# Reading the interface between a minibinder and phasin

The starting design is a 74-residue minibinder with three helices. Its target is a phasin from Hyphomicrobiales.

Target sequence: MAEINPSAENIREMLTEALARLRKANEEYFELLERGLSSSPLPIADQAKQFCSFMQRNASATFDFGDKLVQARDVQDALKLQSEFFQGQMQALTDQARSMGESAMKAATGAFTPKN

Starting binder: SAAERAESFKDDVLKEFKDFEGLERFIDEVEDDDDDDEERILRLLKPPPFANYLSLVLRLLQLYIDFLAEAEDD

Predicted complex (target, then binder):
């Protein structure tokens, strides 16, 4: 059938369903991880929770990007969405790595004396 | 052809979804197990499944972009 009227629509529908299931599983994964971190007495728990919060935000942005992308019908619009998403995520990752590095240095200096 | 590209895309999506179902089952098993929570959390982090999971999502989205590009090429 050269004129497949459902082809692109079926693909968008399949992707939308896949993204929804992946979003739910992502939420379950981070809920399990945060529950374990919250019950941990380790002094690094604040930094680990900060990282989990960043990862959840990153994942949410990824799923929002996916929802917009599957609606795109023009490859130029899709590539622009992708470029904007990766630029934003690269900036967010850089900022988070800097913030976590600062938090780790404070924890090492304040809670745990570095070895000579 | 467009039909072959659509079938290849569907096969790739189903393959990735099967890998995801394995991860989903692993997480359910960790949740059901009442053994040492700290040890189970370390397993969740070593290798971090969320990185692999996000990679799967991004691969699916790249496959869609490729599909759009080929569809425009006719």
């Amino acid at each position: 059938m050269a004129e497949i009227n459902p082809s692109a629509e079926n693909i968008r529908e399949m992707l939308t369903e896949a993204l929804a299931r992946l979003r739910k599983a992502n939420e379950e994964y981070f809920e399990l991880l945060e529950r374990g971190l919250s019950s941990s007495p380790l002094p690094i728990a604040d930094q680990a929770k900060q990282f989990c919060s960043f990862m959840q935000r990153n994942a949410s942005a990824t799923f929002d990007f996916g929802d917009k992308l599957v609606q795109a019908r023009d490859v130029q619009d899709a590539l622009k969405l992708q470029s904007e998403f990766f630029q934003g995520q690269m900036q967010a990752l850089t900022d988070q790595a800097r913030s976590m590095g600062e938090s780790a240095m404070k924890a090492a200096t304040g809670a745990f004396t570095p070895k000579n | 052809s467009a039909a072959e590209r659509a079938e290849s895309f569907k096969d790739d999506v189903l393959k990735e979804f099967k890998d995801f179902e394995g991860l989903e089952r692993f997480i359910d098993e960790v949740e059901d197990d009442d053994d040492d929570d700290e040890e189970r959390i370390l397993r969740l982090l070593k290798p971090p499944p969320f990185a692999n999971y996000l990679s799967l999502v991004l691969r699916l989205l790249q496959l869609y972009i490729d599909f759009l590009a080929e569809a425009e090429d006719d």

Every structure and binding outcome here is computed, and none is measured.

The binder's first helix lies along the target from I11 to L32. Its second meets the target around Y29, F30 and L33, and its third sets Y53, V57, L61 and I65 against a largely hydrophobic surface that includes the target's L22, F63, F65 and L69. Each variant is made from, and compared with, the best design so far, called the template. Substitutions are always in the binder.

## 1. Position 53

Could Y to F at position 53 boost affinity for the target? Yes, it is predicted to, and this variant becomes the template. Tyrosine lies against the target's L22 and N26. Phenylalanine keeps both and adds A25 and F63. The two differ only by a hydroxyl, which is probably costly to bury in such oily surroundings.

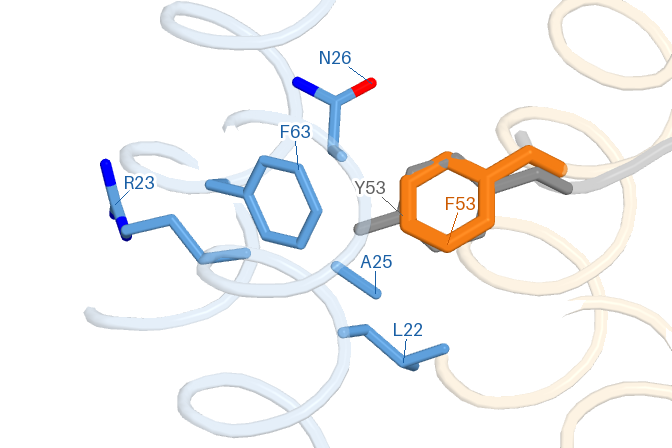
Y to F at position 53 near the target's L22, A25, N26 and F63, with the old side chain gray, the new one orange and target residues blue. Dashes in these pictures mark polar contacts in a single prediction; a bond that most other predictions lack is treated as absent in the text.

## 2. Position 68

Would L to F at position 68 disrupt binding? Yes, modelled binding weakens, and the template stays. Leucine touches the target's V75, while the ring also reaches A72, R73, D74 and A78. However, the binder's Y64 loses its hydrogen bond to the backbone of target A72. The added bulk may unsettle this corner more than the new contacts repay.

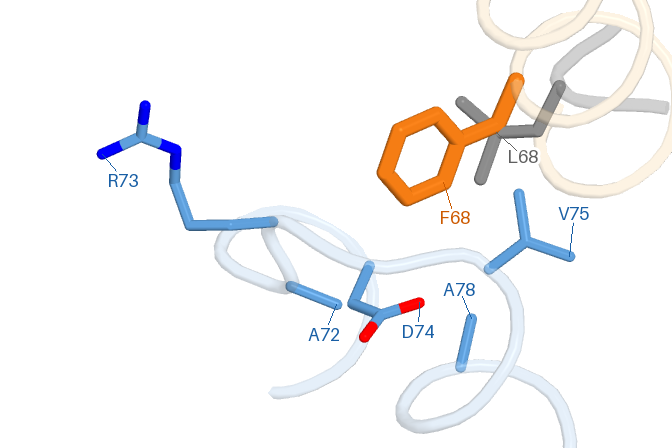
L to F at position 68, beside the target's A72, R73, D74, V75 and A78.

## 3. Positions 24, 44, 50 and 72

With E to Q at position 24, L to W at 44, F to V at 50 and E to M at 72, does the variant still hold the target as well? No, its predicted hold is weaker, so it is set aside. Position 24 gives up a salt bridge to the target's R21, position 44 stops packing against Y29, and position 50 loses F51. These losses may outweigh removing a negative charge near the target's D74, but their shares cannot be separated.

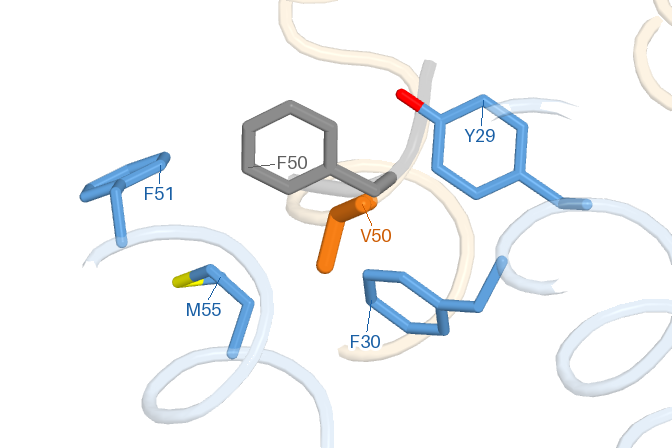
F to V at position 50, with the target's Y29, F30, F51 and M55.

## 4. Positions 17 and 50

Could F to L at position 17, with F to I at 50, strengthen binding? No, computed binding stays about level, and the template is unchanged. L17 keeps the target's A18 but loses R21, while I50 retains the ring's partners, the target's Y29, F30, F51 and M55. Neither position seems to require an aromatic residue.

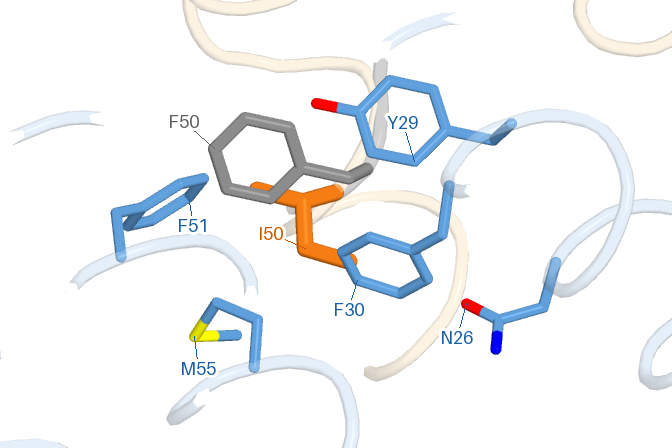
F to I at position 50, among the target's N26, Y29, F30, F51 and M55.

## 5. Positions 20, 21 and 68

Would F to W at position 20, E to D at 21 and L to H at 68 disrupt binding? Yes, severely in the prediction, and none is kept. In the template, F20 rests on the target's R21, L22 and A25, E21 grazes target R21, and L68 meets V75. The variant cannot be placed reliably, so crowding by tryptophan or the polarity of histidine are only guesses at the cause.

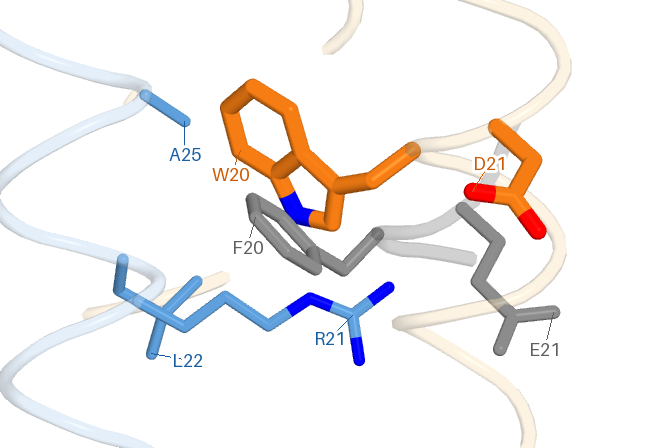
F to W at position 20 and E to D at 21, laid onto the earlier design's pose near the target's R21, L22 and A25.

## 6. Positions 27, 41 and 67

After I to A at position 27, I to T at 41 and F to L at 67, does the binder hold on as before? No, it is expected to hold far less well, and the template stands. The original side chains cover the target's Y29, its L33, G36 and L37, and its I11, respectively. Trimming these hydrophobic contacts together may be too much, though no dependable pose emerges to show it.

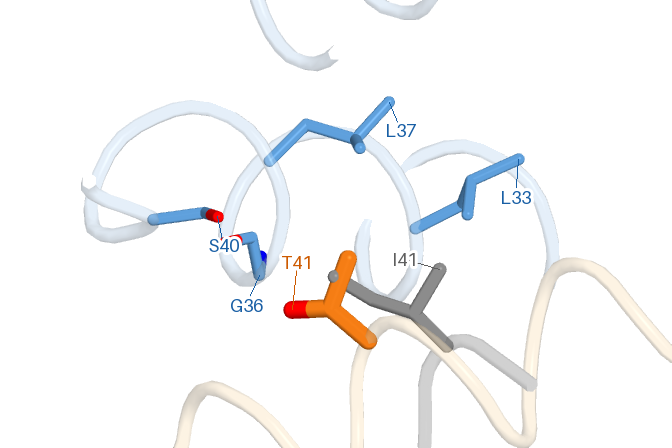
I to T at position 41, near the target's L33, G36, L37 and S40.

## 7. Position 67

Could F to L at position 67 alone boost affinity? No, predicted binding falls, and phenylalanine stays. Both residues touch the target's I11, and the binder's Y64 even gains a hydrogen bond to target R12, so the contacts do not explain the loss. Perhaps the ring covers I11 more fully. The milder drop suggests that the other substitutions contributed to the previous result.

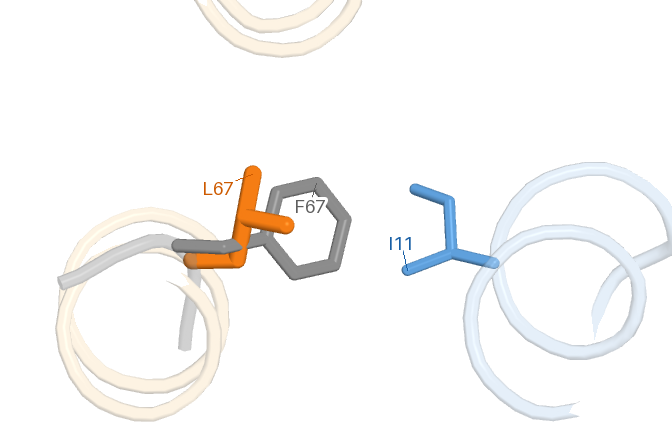
F to L at position 67, against the target's I11.

## 8. Position 17

Would F to M at position 17 disrupt binding? No, it enhances modelled binding and gives a new template. Methionine keeps the target's A18 and loses R21, as leucine did, while the binder's P49 and F50 also shed contacts. The gain is not evident from these changes, although a flexible, unbranched chain may fit more comfortably here.

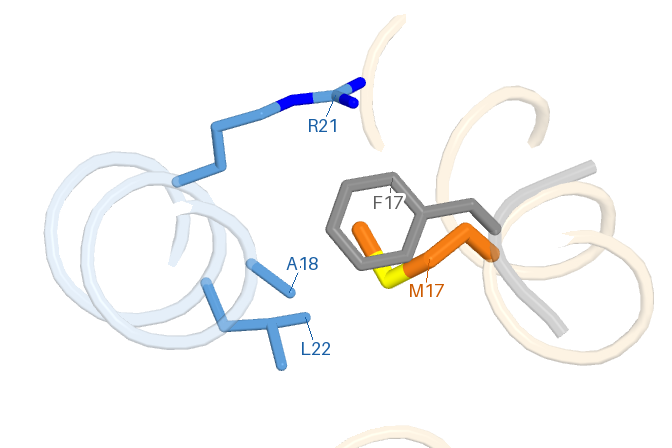
F to M at position 17, near the target's A18, R21 and L22.

## 9. Position 69

Does the variant with A to K at position 69 still hold the target as well? Yes, about equally in the prediction, so the template remains. Alanine only brushes the target's V75, and lysine brushes V75 and L79. The position probably has enough access to water to tolerate a charge.

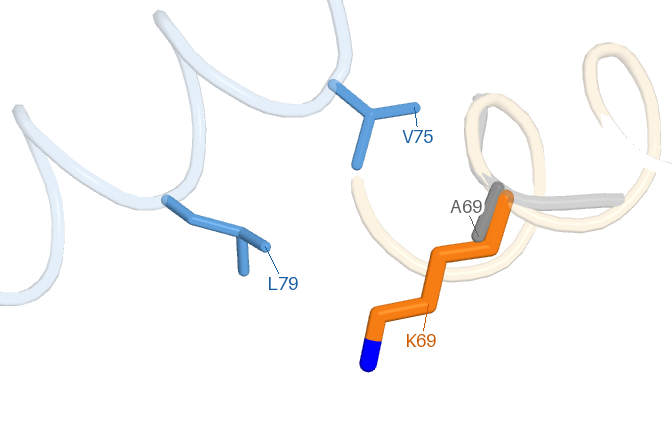
A to K at position 69, beside the target's V75 and L79.

## 10. Positions 24, 28 and 41

Could E to N at position 24, D to K at 28 and I to A at 41 strengthen binding? Yes, computed binding improves, and all three are carried forward. At position 28, repulsion from the target's E28 becomes a salt bridge. Position 24 loses its bridge to target R21, but the binder's E21 takes over that pairing. Alanine at 41 meets the target's L33 and G36, where isoleucine met G36 and L37. Better charge matching is a plausible reason, though no substitution is tested alone.

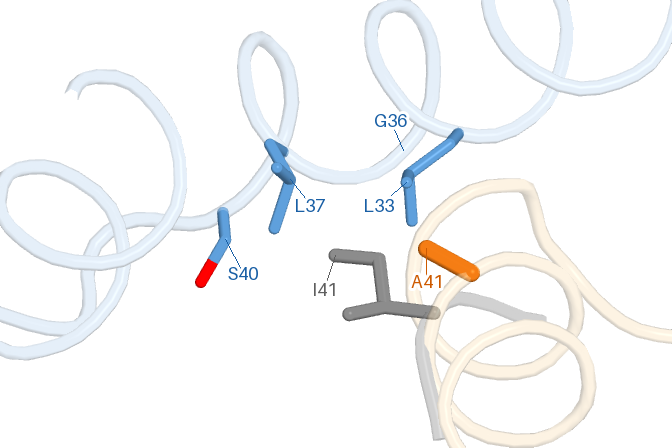
I to A at position 41, with the target's L33, G36, L37 and S40.

## 11. Positions 41 and 45

Would A to W at position 41, with L to Y at 45, disrupt binding? Yes, predicted binding declines, and both are dropped. Y45 adds the target's L37 to its contact with L33, but W41 loses L33 and keeps only G36. The binder's D37 and E38 also lose contact with the target's R35 and S40. The large rings may be propping these helices apart.

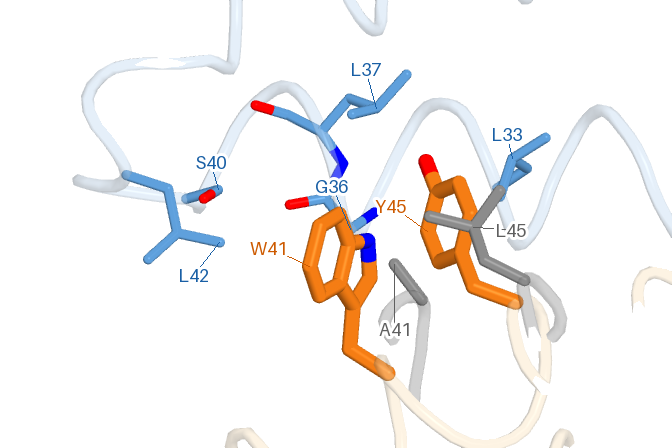
A to W at position 41 and L to Y at 45, near the target's L33, G36, L37 and S40.

## 12. Positions 27, 54, 56 and 69

With I to L at position 27, L to A at 54, L to I at 56 and A to K at 69, does the binder hold on as well? Yes, and even better in the model, so this becomes the template. L27 extends from the target's Y29 to A25 and E28. The smaller A54 gives up target N58 and A59 but keeps T62, I56 stays on L22, and K69 settles against V75. The binder's V57 also gains target L19. Since lysine alone made little difference, the benefit probably involves repacking by the others.

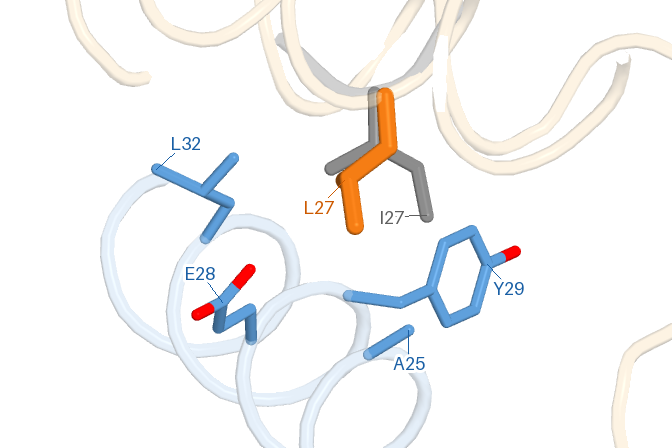
I to L at position 27, against the target's A25, E28, Y29 and L32.

## 13. Positions 48 and 72

Could P to L at position 48, with E to A at 72, boost affinity? Yes, the prediction improves, and both enter the template. Proline makes no lasting contact, whereas leucine reaches a hydrophobic cluster formed by the target's F30, F51 and M55. Alanine at 72 largely leaves target V75 but removes the like charge near D74. Either effect, or both, could be responsible.

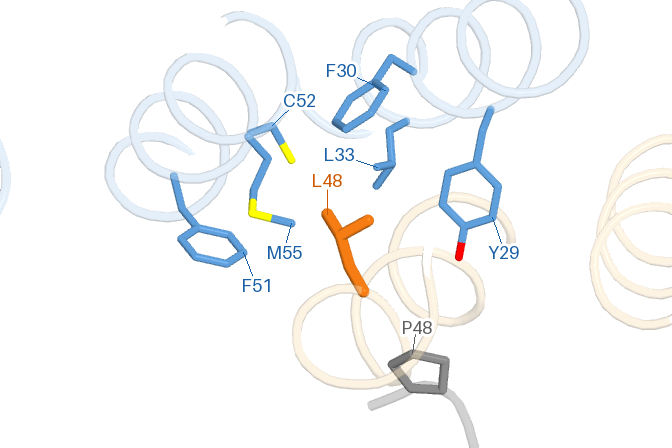
P to L at position 48, with the old binder laid onto the new pose, near the target's F30, F51 and M55.

## 14. Positions 56 and 61

Would I to L at position 56 and L to F at 61 disrupt binding? Yes, modelled binding drops sharply, and the template stays. Position 56 still meets the target's L22. F61 keeps target L19, F65, G66 and L69 and adds T62, but the binder's L48 loses F30 and F51. Since earlier templates carried L56, the ring is the likelier cause, perhaps shifting the binder as it wedges in.

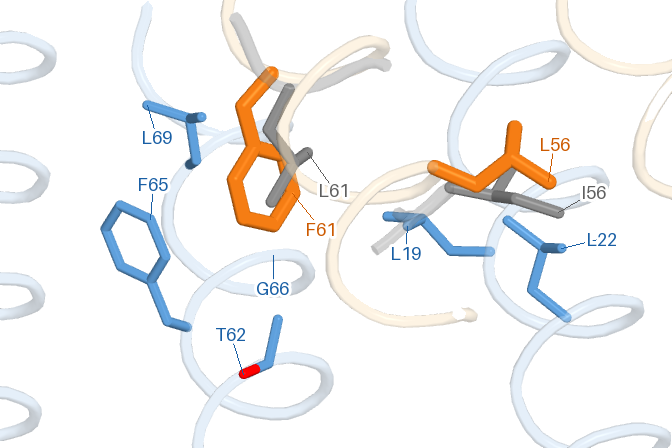
L to F at position 61 and I to L at 56, among the target's L19, L22, T62, F65, G66 and L69.

## 15. Positions 10, 24, 53 and 67

After K to E at position 10, N to E at 24, F to Y at 53 and F to A at 67, does the variant keep its hold? No, its predicted hold is much weaker, and it is discarded. E10 still touches the target's M14. E24 regains target R21, but the binder's E21 and K28 lose their salt bridges. Y53 retains only target N26, losing L22, A25 and Y29, and A67 leaves I11. The losses at 53 and 67 agree with the single substitutions there.

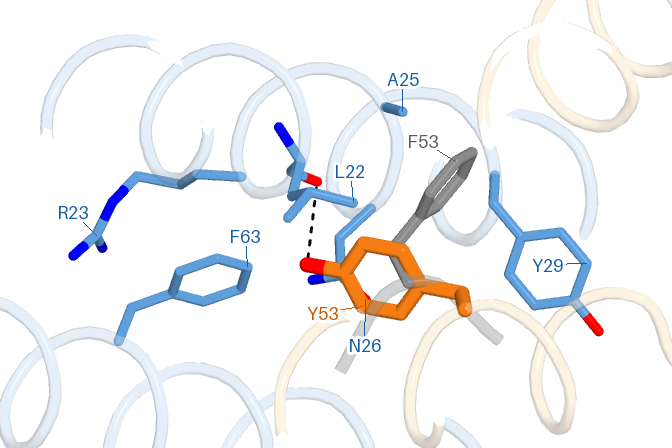
F to Y at position 53, near the target's L22, A25, N26 and Y29.

## 16. Positions 37, 41, 53 and 57

Could D to Y at position 37, A to G at 41, F to E at 53 and V to W at 57 strengthen binding? No, expected binding falls steeply, and none is retained. In the template, D37 meets the target's R35, A41 its L33 to L37 stretch, and F53 and V57 the hydrophobic surface around its L22. The variant has no trustworthy placement. A buried charge at 53, crowding at 57 and a helix loosened by glycine are all possible causes.

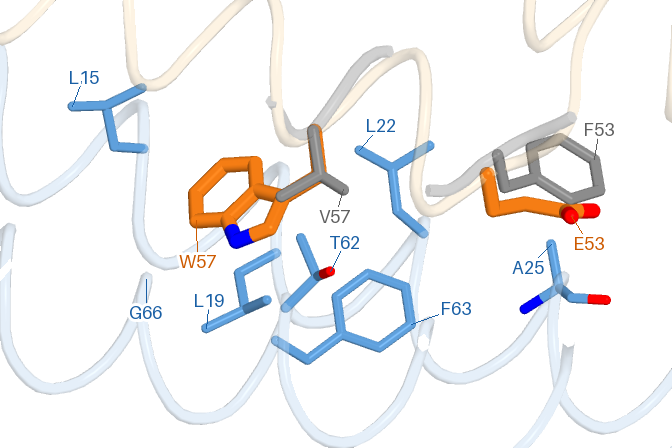
V to W at position 57 and F to E at 53, near the target's L19, L22, A25, T62 and F63.

## 17. Positions 61 and 65

Would L to W at position 61 and I to Y at 65 disrupt binding? Yes, the computed loss is large, and the template holds. W61 leaves the target's L19 and G66 and reaches Q82, while Y65 trades target L69 and Q82 for L79. The binder's Q62 loses its hydrogen bond to target Q82. The rings seem too large to sit where the aliphatic residues did.

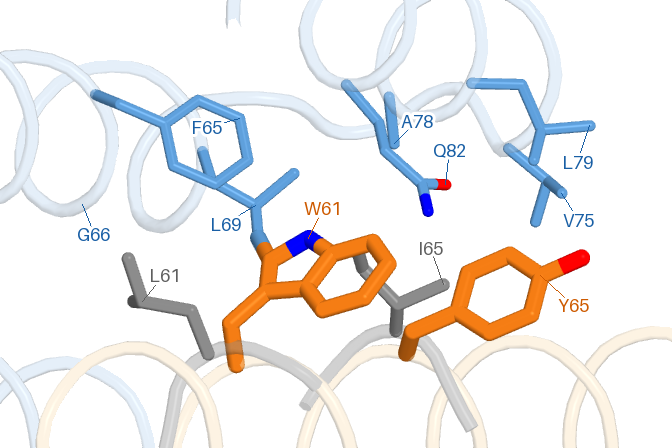
L to W at position 61 and I to Y at 65, with the target's F65, G66, L69, L79 and Q82.

## 18. Positions 40 and 61

With R to W at position 40 and L to I at 61, does the binder hold on as well? No, it is predicted to hold far less well, and neither is kept. W40 lies against the target's L32 and G36, where arginine only skimmed L32. I61 keeps target F65, G66 and L69 but loses L19. Isoleucine matches leucine in size but branches nearer the backbone, so shape may matter here, although tryptophan could share the blame.

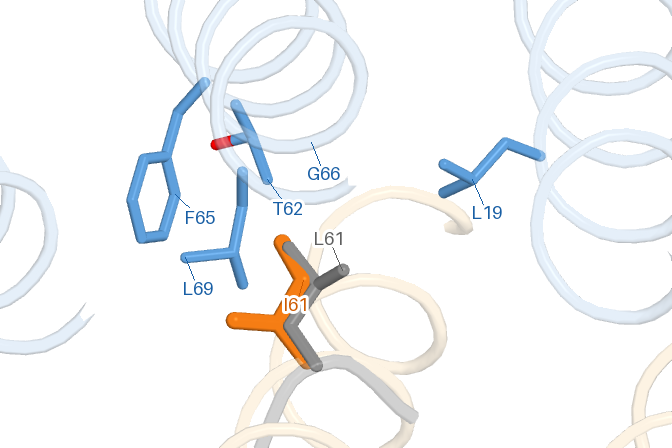
L to I at position 61, among the target's L19, T62, F65, G66 and L69.

## What this target wants

The best design is variant 13, which is predicted to bind far better than the start and has a confidently modelled interface.

Final binder: SAAERAESFKDDVLKEMKDFEGLNRFLKEVEDDDDDDEERALRLLKPLPFANFASIVLRLLQLYIDFLKEAADD

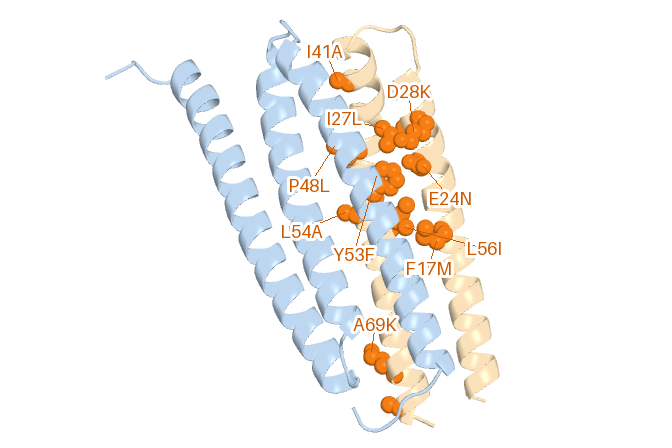
The final complex, with the target pale blue, the binder pale orange and side chains that differ from the start as orange spheres.

The predictions favor a closely fitted hydrophobic face. On the binder's third helix, F53, V57, L61 and I65 cover the target's L19, L22, F63, F65 and L69. Position 53 does better with phenylalanine than tyrosine, and position 67 with phenylalanine than leucine. Every variant replacing L61 fares much worse, though each also carries another substitution.

On the first helix, the predictions favor methionine at 17, with F20 and L27 continuing the hydrophobic contact. On the second, the preferred design has a small alanine at 41, facing the target's G36, and leucine at 48, facing its F30, F51 and M55. Charges appear best matched to their neighbors, with binder E21 opposite target R21, binder K28 opposite target E28, and no acid at 72 near target D74. Apart from position 17, these preferences come from combined substitutions or from residues retained from the start.

The predictions argue against polar groups at 53, smaller residues at 67 and large rings at 41, 57, 61, 65 or 68, although the ring is tested alone only at 68. On this surface, a side chain that touches more of the target does not necessarily fit it better.